Side-chain swaps in a minibinder against a Mucorales ARID protein

Target, an ARID DNA-binding domain-containing protein from Mucorales (possibly a single domain of it): MSKAIDPIERTTEYAQFIDDLHSFHARKGTTLQAEPILGGQKLDLLKIYKAVMEAGGFDQVTKKRSWKHIGDAFDFPKTCTNSAYILKGVYIRNLVCNKNIDKHAKLIHRFVI

Starting minibinder, 77 residues: SLRRYVRALRREVRRGGLSRRQRRAARDFIRSFENGDFQQYQPNDSPEEILRGYLELDHDFSDDEIDDFLRLVRRAQ

Co-folded model of the target and the binder:
């Protein structure tokens, strides 16, 4: 049985992005989930971040209910019917650590950007 | 717990009282749970909030459709 597909391009940009996320999570006392799996593939957190930013940012994607469209970048199999919910959750857990939208969400968003 | 909600959904699918749209969403949710998709992250959301978000985001249920679905699940517990 094959393991999950690993489509992640681990460039210098990716490595720096992951290192920054590790440092942020260490400061917050949380643990980064660097390589979550969905639809039989490892999810590229940098690719998720870029897709969300291209779509206008987390708040716009959520407001416009466009999380399913974010999933279009990943070529998930048709049997993967939970990509919108899971991608939003992966983003919140790893790229925005706190659901408190006031001060902490703004600071975390700027730091991760 | 999310496992309790999935057990209730399996029961409702077997009974055949769900609409075609509701049954598809229930079967897809059960499959997602069985695949372990929800366990790889730790949301603060309750099982009901998880199901609500899933129905809205992946199945395009309206608020009324979500409320109807959740009432069926609550009764099955």

The site centers on the target's Thr79 to Asn82 loop and the following helix, which carries Ser83, Ala84, Tyr85 and Ile86. A loop containing Ile37 and Leu38 flanks it, as do Arg65 and Lys68. All structures and binding changes here are a model's predictions, not measurements. Each round alters the parent sequence, the best binder so far.

Round 1. What does p.Phe38Val/p.Glu56Ile do, in the binder's central loop and third helix?

Result: Predicted affinity decreases sharply, and the binder cannot be placed reliably. Phe38 rested against target Tyr85 and Ile86, while Glu56 formed a salt bridge with target Arg65. Losing either the ring or the charge could be responsible.

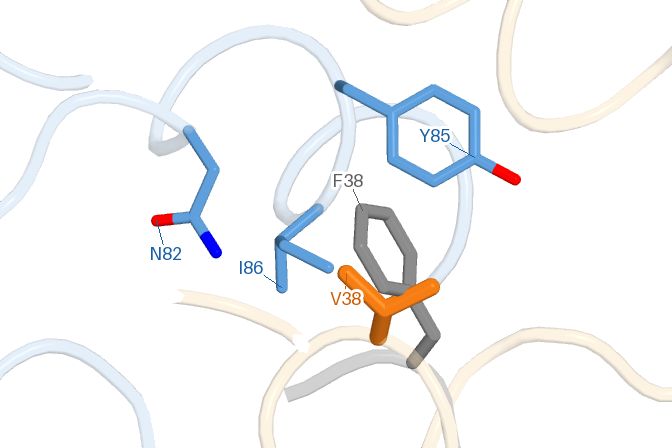
Binder p.Phe38Val beside target Asn82, Tyr85 and Ile86, with the old side chain gray, the new one orange and target residues blue. The close-ups each come from a single predicted structure, whose polar contacts are dashed; a bond that most other predictions lack is treated as absent in the text.

Round 2. How does p.Asp45Trp/p.Asp58Glu fare, in the same loop and helix?

Result: It comes out far behind in the prediction, without a dependable docking. Asp45 only grazed target Tyr85, but Asp58 hydrogen-bonded to the backbone of target Ser83, Ala84 and Tyr85. Glutamate may be too long for that spot, though the tryptophan could also interfere.

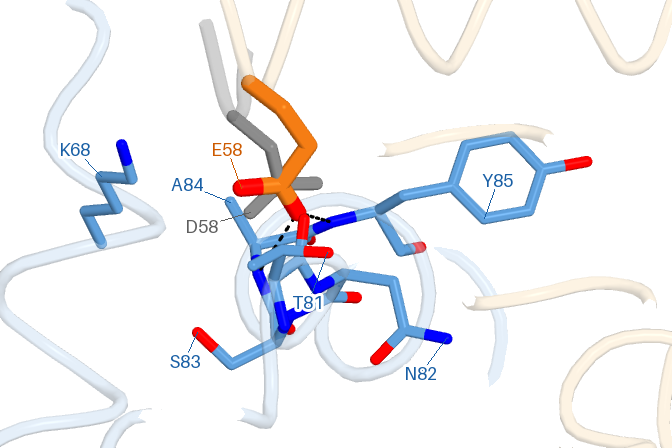
Binder p.Asp58Glu near target Lys68 and Thr81 through Tyr85.

Round 3. What follows from the loop swaps p.Asp37Asn/p.Phe38Trp?

Result: Predicted affinity increases, and this becomes the parent sequence. Asp37 touched target Leu38 and bonded to Asn82; Asn37 reaches the backbone of target Gly39 and Thr79, meets Cys80, and bonds to Asn82 through its own backbone. Trp38 keeps phenylalanine's contacts and adds target Asn82. A neutral amide and a broader ring plausibly fit better, but their contributions cannot be separated.

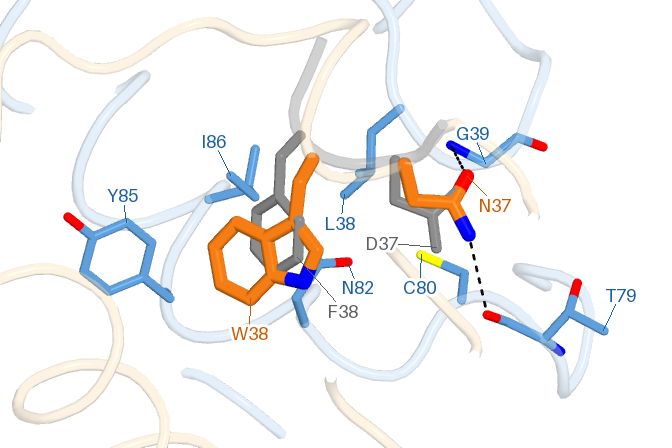
Binder p.Asp37Asn/p.Phe38Trp, old binder overlaid on the new pose, with target Gly39, Thr79, Cys80, Asn82 and Tyr85.

Round 4. What about p.Gln40Asn/p.Asp58Asn, in the loop and third helix?

Result: The pair is predicted to weaken binding greatly, leaving the placement uncertain. Gln40 bonded to the target backbone at Gly39 and Gly40, and Asp58 also held a salt bridge to target Lys68 in this parent. One swap shortens reach and the other removes charge.

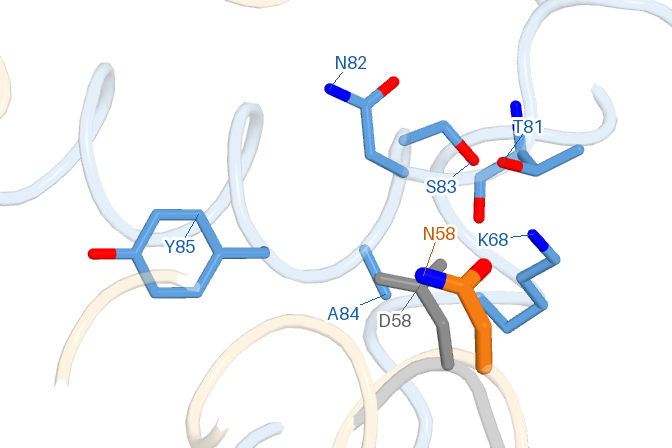
Binder p.Asp58Asn, superimposed on the parent's pose, near target Lys68 and Ser83 through Tyr85.

Round 5. Does p.Gly53Leu in the third helix change anything?

Result: Predicted affinity holds about level, so the parent stays. Leucine leans on target Tyr85, which glycine scarcely reached, while binder Asn37 loses its bond to target Asn82. The changes may offset each other.

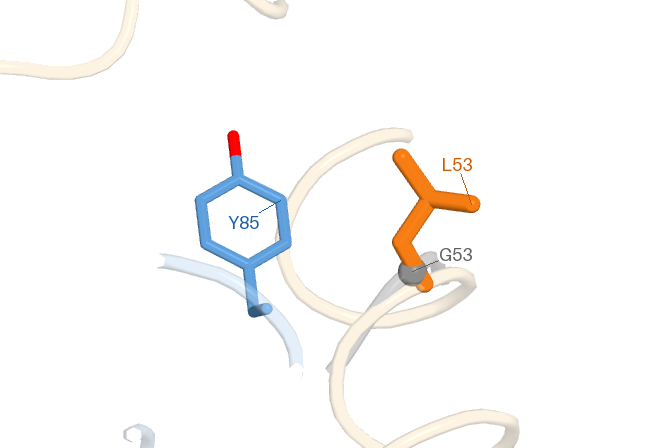
Binder p.Gly53Leu beside target Tyr85.

Round 6. How does p.Asp58Ala/p.Asp60Glu do, in and just beyond the third helix?

Result: It falls far behind in the prediction. Ala58 loses the salt bridge and backbone bonds, merely brushing target Thr81. Residue 60 stays marginal to target Arg65 either way, so the missing Asp58 carboxylate is the likelier cause.

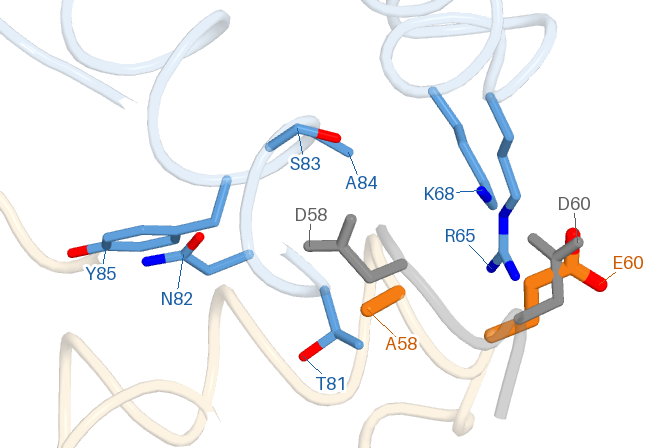
Binder p.Asp58Ala/p.Asp60Glu with target Arg65, Lys68 and Thr81 through Tyr85.

Round 7. What does p.Asp58Asn do alone?

Result: Predicted affinity decreases steeply, and no trustworthy complex emerges. Target Ser83 to Tyr85 begin a helix, where exposed backbone NH groups welcome a negative charge. Asparagine has aspartate's size without its charge, suggesting that the carboxylate is needed. This swap could by itself explain round 4.

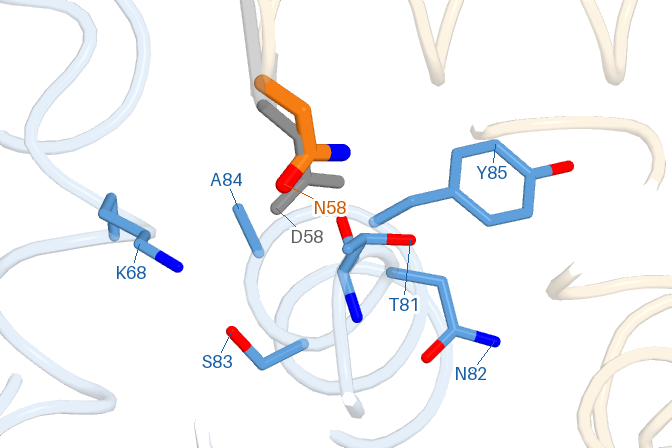
Binder p.Asp58Asn facing target Lys68, Ser83, Ala84 and Tyr85.

Round 8. What comes of p.Asp28Glu/p.Tyr54Trp, in the second and third helices?

Result: The variant is predicted to weaken binding. Trp54 retains contact with target Asn82 and gains a bond to the Thr81 backbone. However, Glu28 gives up aspartate's hold on Thr81, and binder Ser32 loses its bonds to the target backbone, so the second helix may sit less snugly.

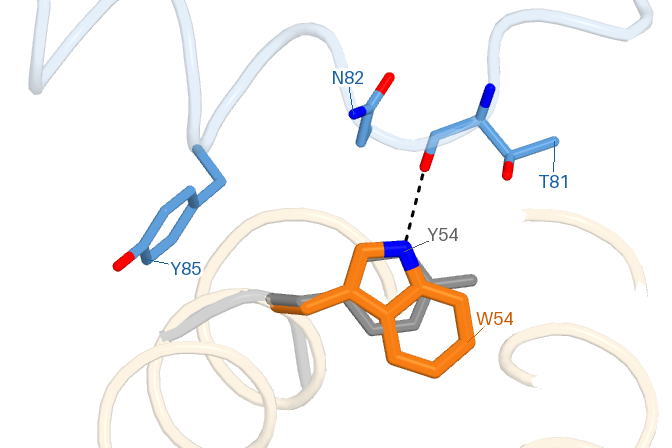
Binder p.Tyr54Trp near target Thr81, Asn82 and Tyr85.

Round 9. And p.Ser32Gly/p.Trp38His, in the second helix and loop?

Result: Predicted affinity decreases substantially. Glycine lacks the hydroxyl available for Ser32's bonds to target Thr79 and Thr81. The smaller, more polar histidine keeps no lasting contact where tryptophan covered target Asn82, Tyr85 and Ile86. Both losses may matter.

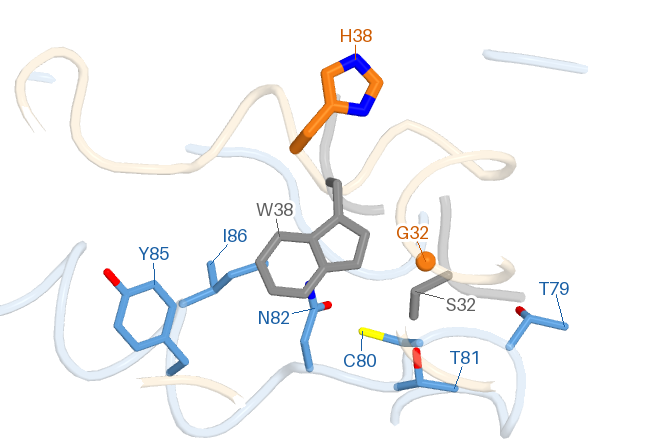
Binder p.Ser32Gly/p.Trp38His with target Thr79, Thr81, Asn82, Tyr85 and Ile86.

Round 10. What is the effect of p.Asn37Pro/p.Glu49Asp, in the loop and third helix?

Result: This pair trails far behind in the prediction. Neither new residue holds the target steadily. Glu49 was only near target Tyr85, whereas Asn37 linked target Gly39, Thr79 and Asn82. Proline, with neither a side-chain amide nor a backbone NH, is the stronger suspect.

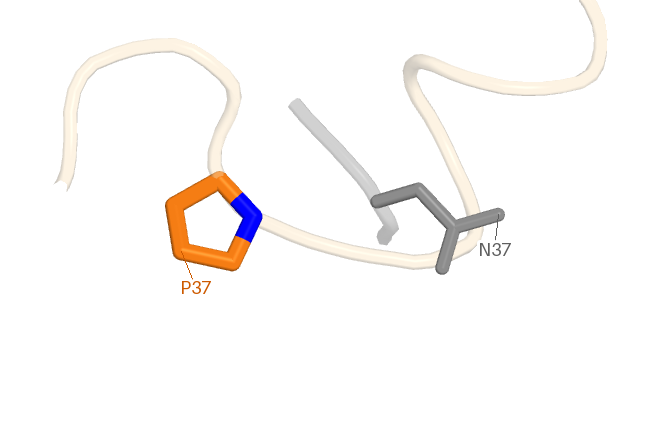
Binder p.Asn37Pro, old binder overlaid on the new pose, with no target residue near enough to draw.

Round 11. How does p.Tyr41Ile/p.Tyr54Leu fare, in the loop and third helix?

Result: It is predicted to weaken binding markedly. Residue 41 shifts from target Ile86 and Val90 to Tyr85 and Ile86, and Leu54 still meets target Asn82. Binder Asp28, Arg31 and Ser32 lose contacts with target Thr79 and Thr81, hinting that one of the rings helps position the binder.

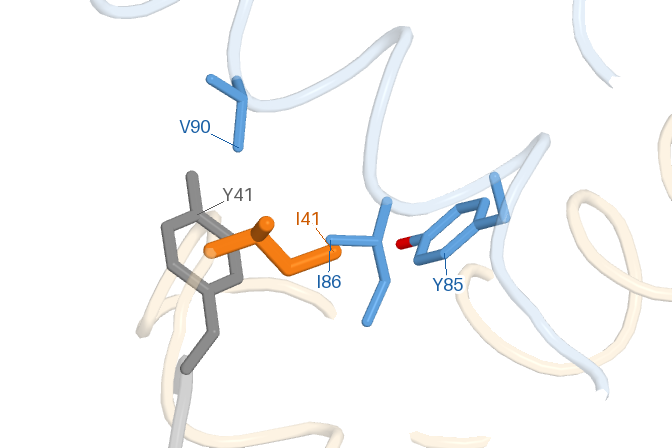
Binder p.Tyr41Ile, old binder overlaid on the new pose, near target Tyr85, Ile86 and Val90.

Round 12. What does p.Asn35His do in the second helix?

Result: It comes out ahead in the prediction and is carried forward. Both residues lie against target Thr79. The ring may cover it better, but the contacts show no change that explains the gain.

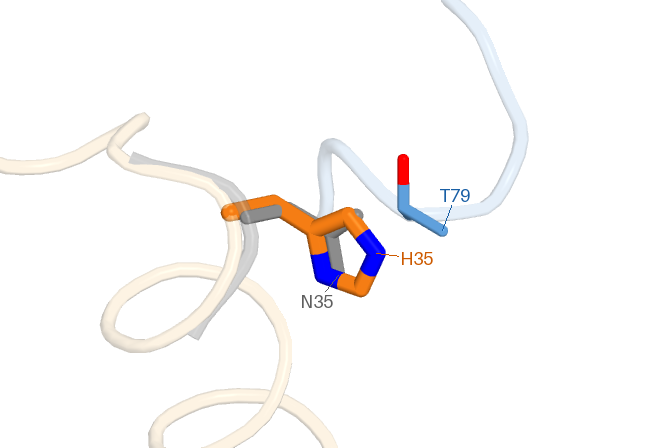
Binder p.Asn35His beside target Thr79.

Round 13. What about p.Asp58Ser/p.Phe61Leu, in the third helix and following loop?

Result: Predicted affinity decreases heavily, with no credible placement. Phe61 hardly reached target Arg65. Serine cannot reproduce Asp58's charge at the start of the target helix, which probably matters more.

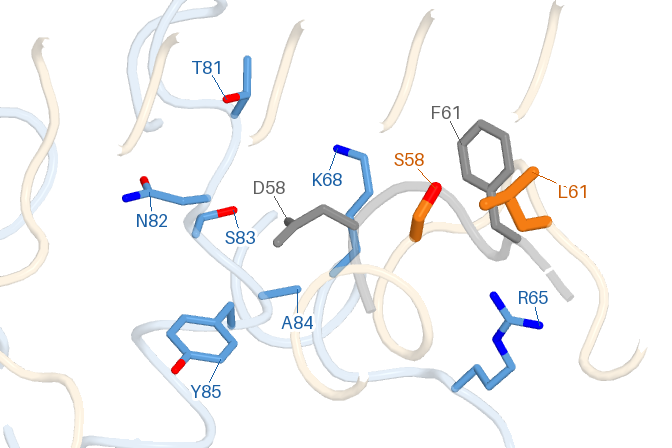
Binder p.Asp58Ser/p.Phe61Leu with target Arg65, Lys68 and Ser83 through Tyr85.

Round 14. What follows from p.Tyr41Arg/p.Ile50Val, in the loop and third helix?

Result: The pair is predicted to strengthen binding and becomes the parent sequence. Both positions touch target Tyr85 before and after. Binder Asn37, Gln40 and Gln42 gain contacts with target Leu38, Ile86 and Tyr85 respectively, although Glu56 loses its salt bridge to target Arg65. The loop may settle closer, but neither swap can be credited alone.

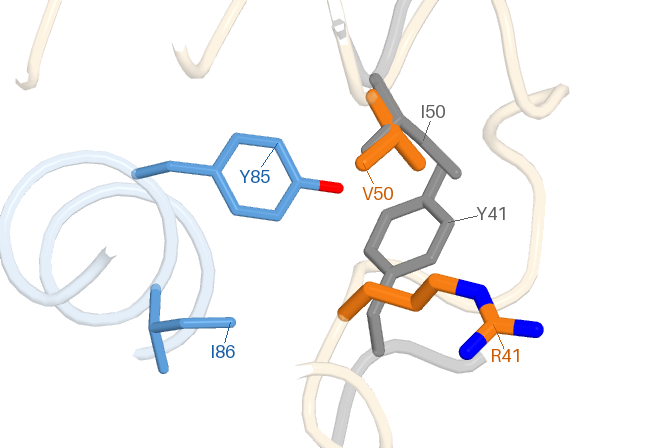
Binder p.Tyr41Arg/p.Ile50Val beside target Tyr85 and Ile86.

Round 15. How does p.Arg41Tyr/p.Tyr54Lys do, in the same loop and helix?

Result: It lands far behind in the prediction. Tyr41 leaves target Tyr85 for Gln33, Pro36, Ile37, Ile86 and Val90, while residue 54 moves from target Asn82 to Tyr85. Binder Arg31 and Ser32 lose target Thr79. Earlier parents accommodated Tyr41, so suspicion falls on replacing Tyr54.

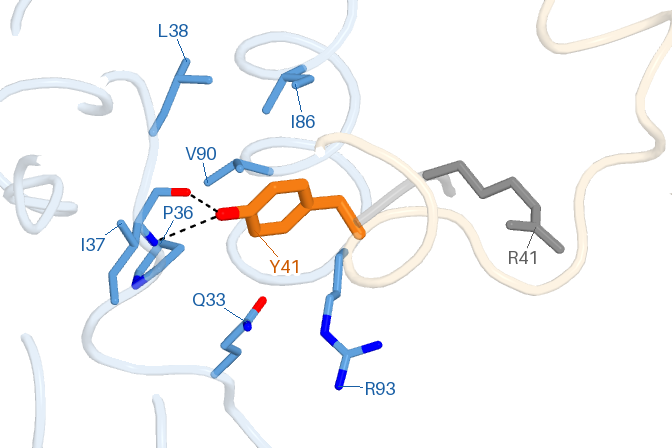
Binder p.Arg41Tyr, old binder overlaid on the new pose, with target Gln33, Pro36, Ile37, Ile86 and Val90.

Round 16. What does p.Arg31Ile/p.Asp45Phe do, in the second helix and loop?

Result: Predicted affinity is essentially unchanged, and the parent stays. Isoleucine meets target Thr79 as arginine did. Phe45 trades aspartate's bond to target Tyr85 for contact with target Phe111, perhaps balancing contacts lost by binder Arg41 and Gln42.

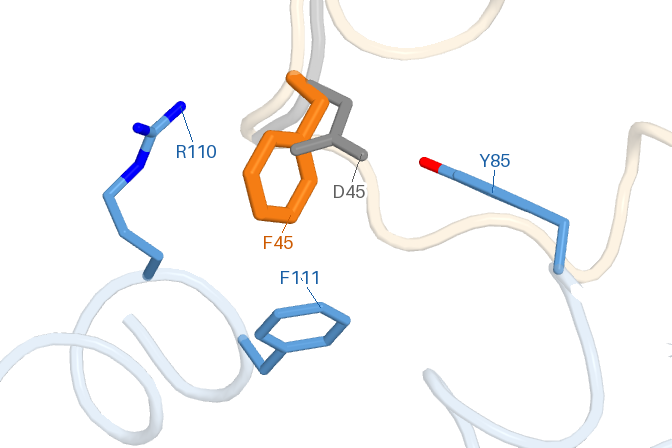
Binder p.Asp45Phe near target Tyr85, Arg110 and Phe111.

Round 17. And p.Arg31Ile/p.Ser32Thr, both in the second helix?

Result: It draws level in the prediction and is not kept. Ile31 again touches target Thr79. Thr32 preserves serine's bonds to target Thr79 and Thr81 and adds contact with Asn82, suggesting that either small hydroxyl residue serves.

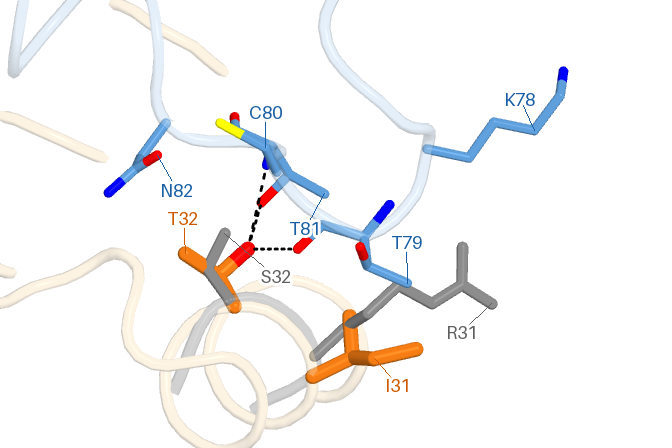
Binder p.Arg31Ile/p.Ser32Thr along target Lys78 through Asn82.

Round 18. What comes of p.Trp38Val/p.Leu57Ile, in the loop and third helix?

Result: Predicted affinity decreases sharply, and the docking becomes unreliable. Trp38 covered target Asn82 and Tyr85, and Leu57 nestled against target Ala84, Tyr85 and Lys88. As in round 1, valine may be too small, though isoleucine's different branching could contribute.

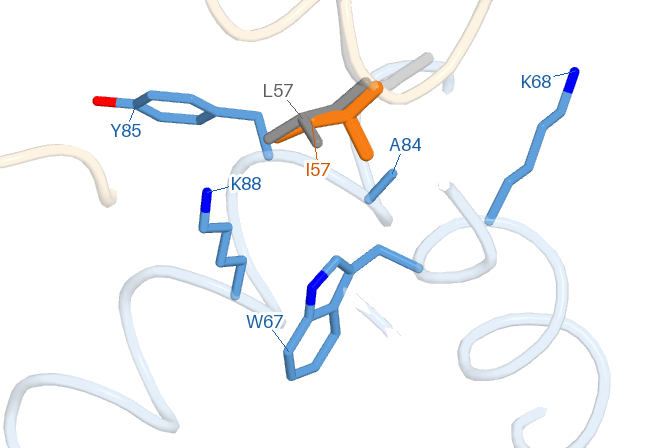
Binder p.Leu57Ile, superimposed on the parent's pose, near target Ala84, Tyr85 and Lys88.

The best design, from round 14, carries p.Asn35His/p.Asp37Asn/p.Phe38Trp/p.Tyr41Arg/p.Ile50Val. It comes out far ahead of the start in the prediction, with a confidently modelled interface.

Final sequence: SLRRYVRALRREVRRGGLSRRQRRAARDFIRSFEHGNWQQRQPNDSPEEVLRGYLELDHDFSDDEIDDFLRLVRRAQ

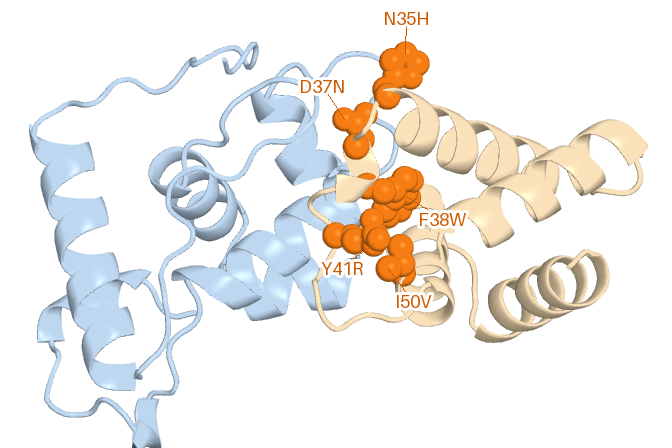
The final complex, target pale blue and binder pale orange, with side chains changed from the start as orange spheres.

The predictions most clearly favor aspartate at binder position 58, against the backbone of target Ser83 to Tyr85. Around target Asn82 and Tyr85, they favor a large aromatic at binder 38 and tyrosine at 54, supported by Leu57 and the Arg41/Val50 pair. Along target Thr79 to Thr81, they favor binder Asp28, serine or threonine at 32, histidine at 35 and asparagine at 37. Binder positions 31 and 53 appear more tolerant.

The predictions argue against neutralizing or lengthening Asp58, shrinking residue 38, replacing Tyr54, and placing glycine at 32 or proline at 37. Of these warnings, only the loss of charge at 58 rests on a lone swap; the rest are inferred from pairs.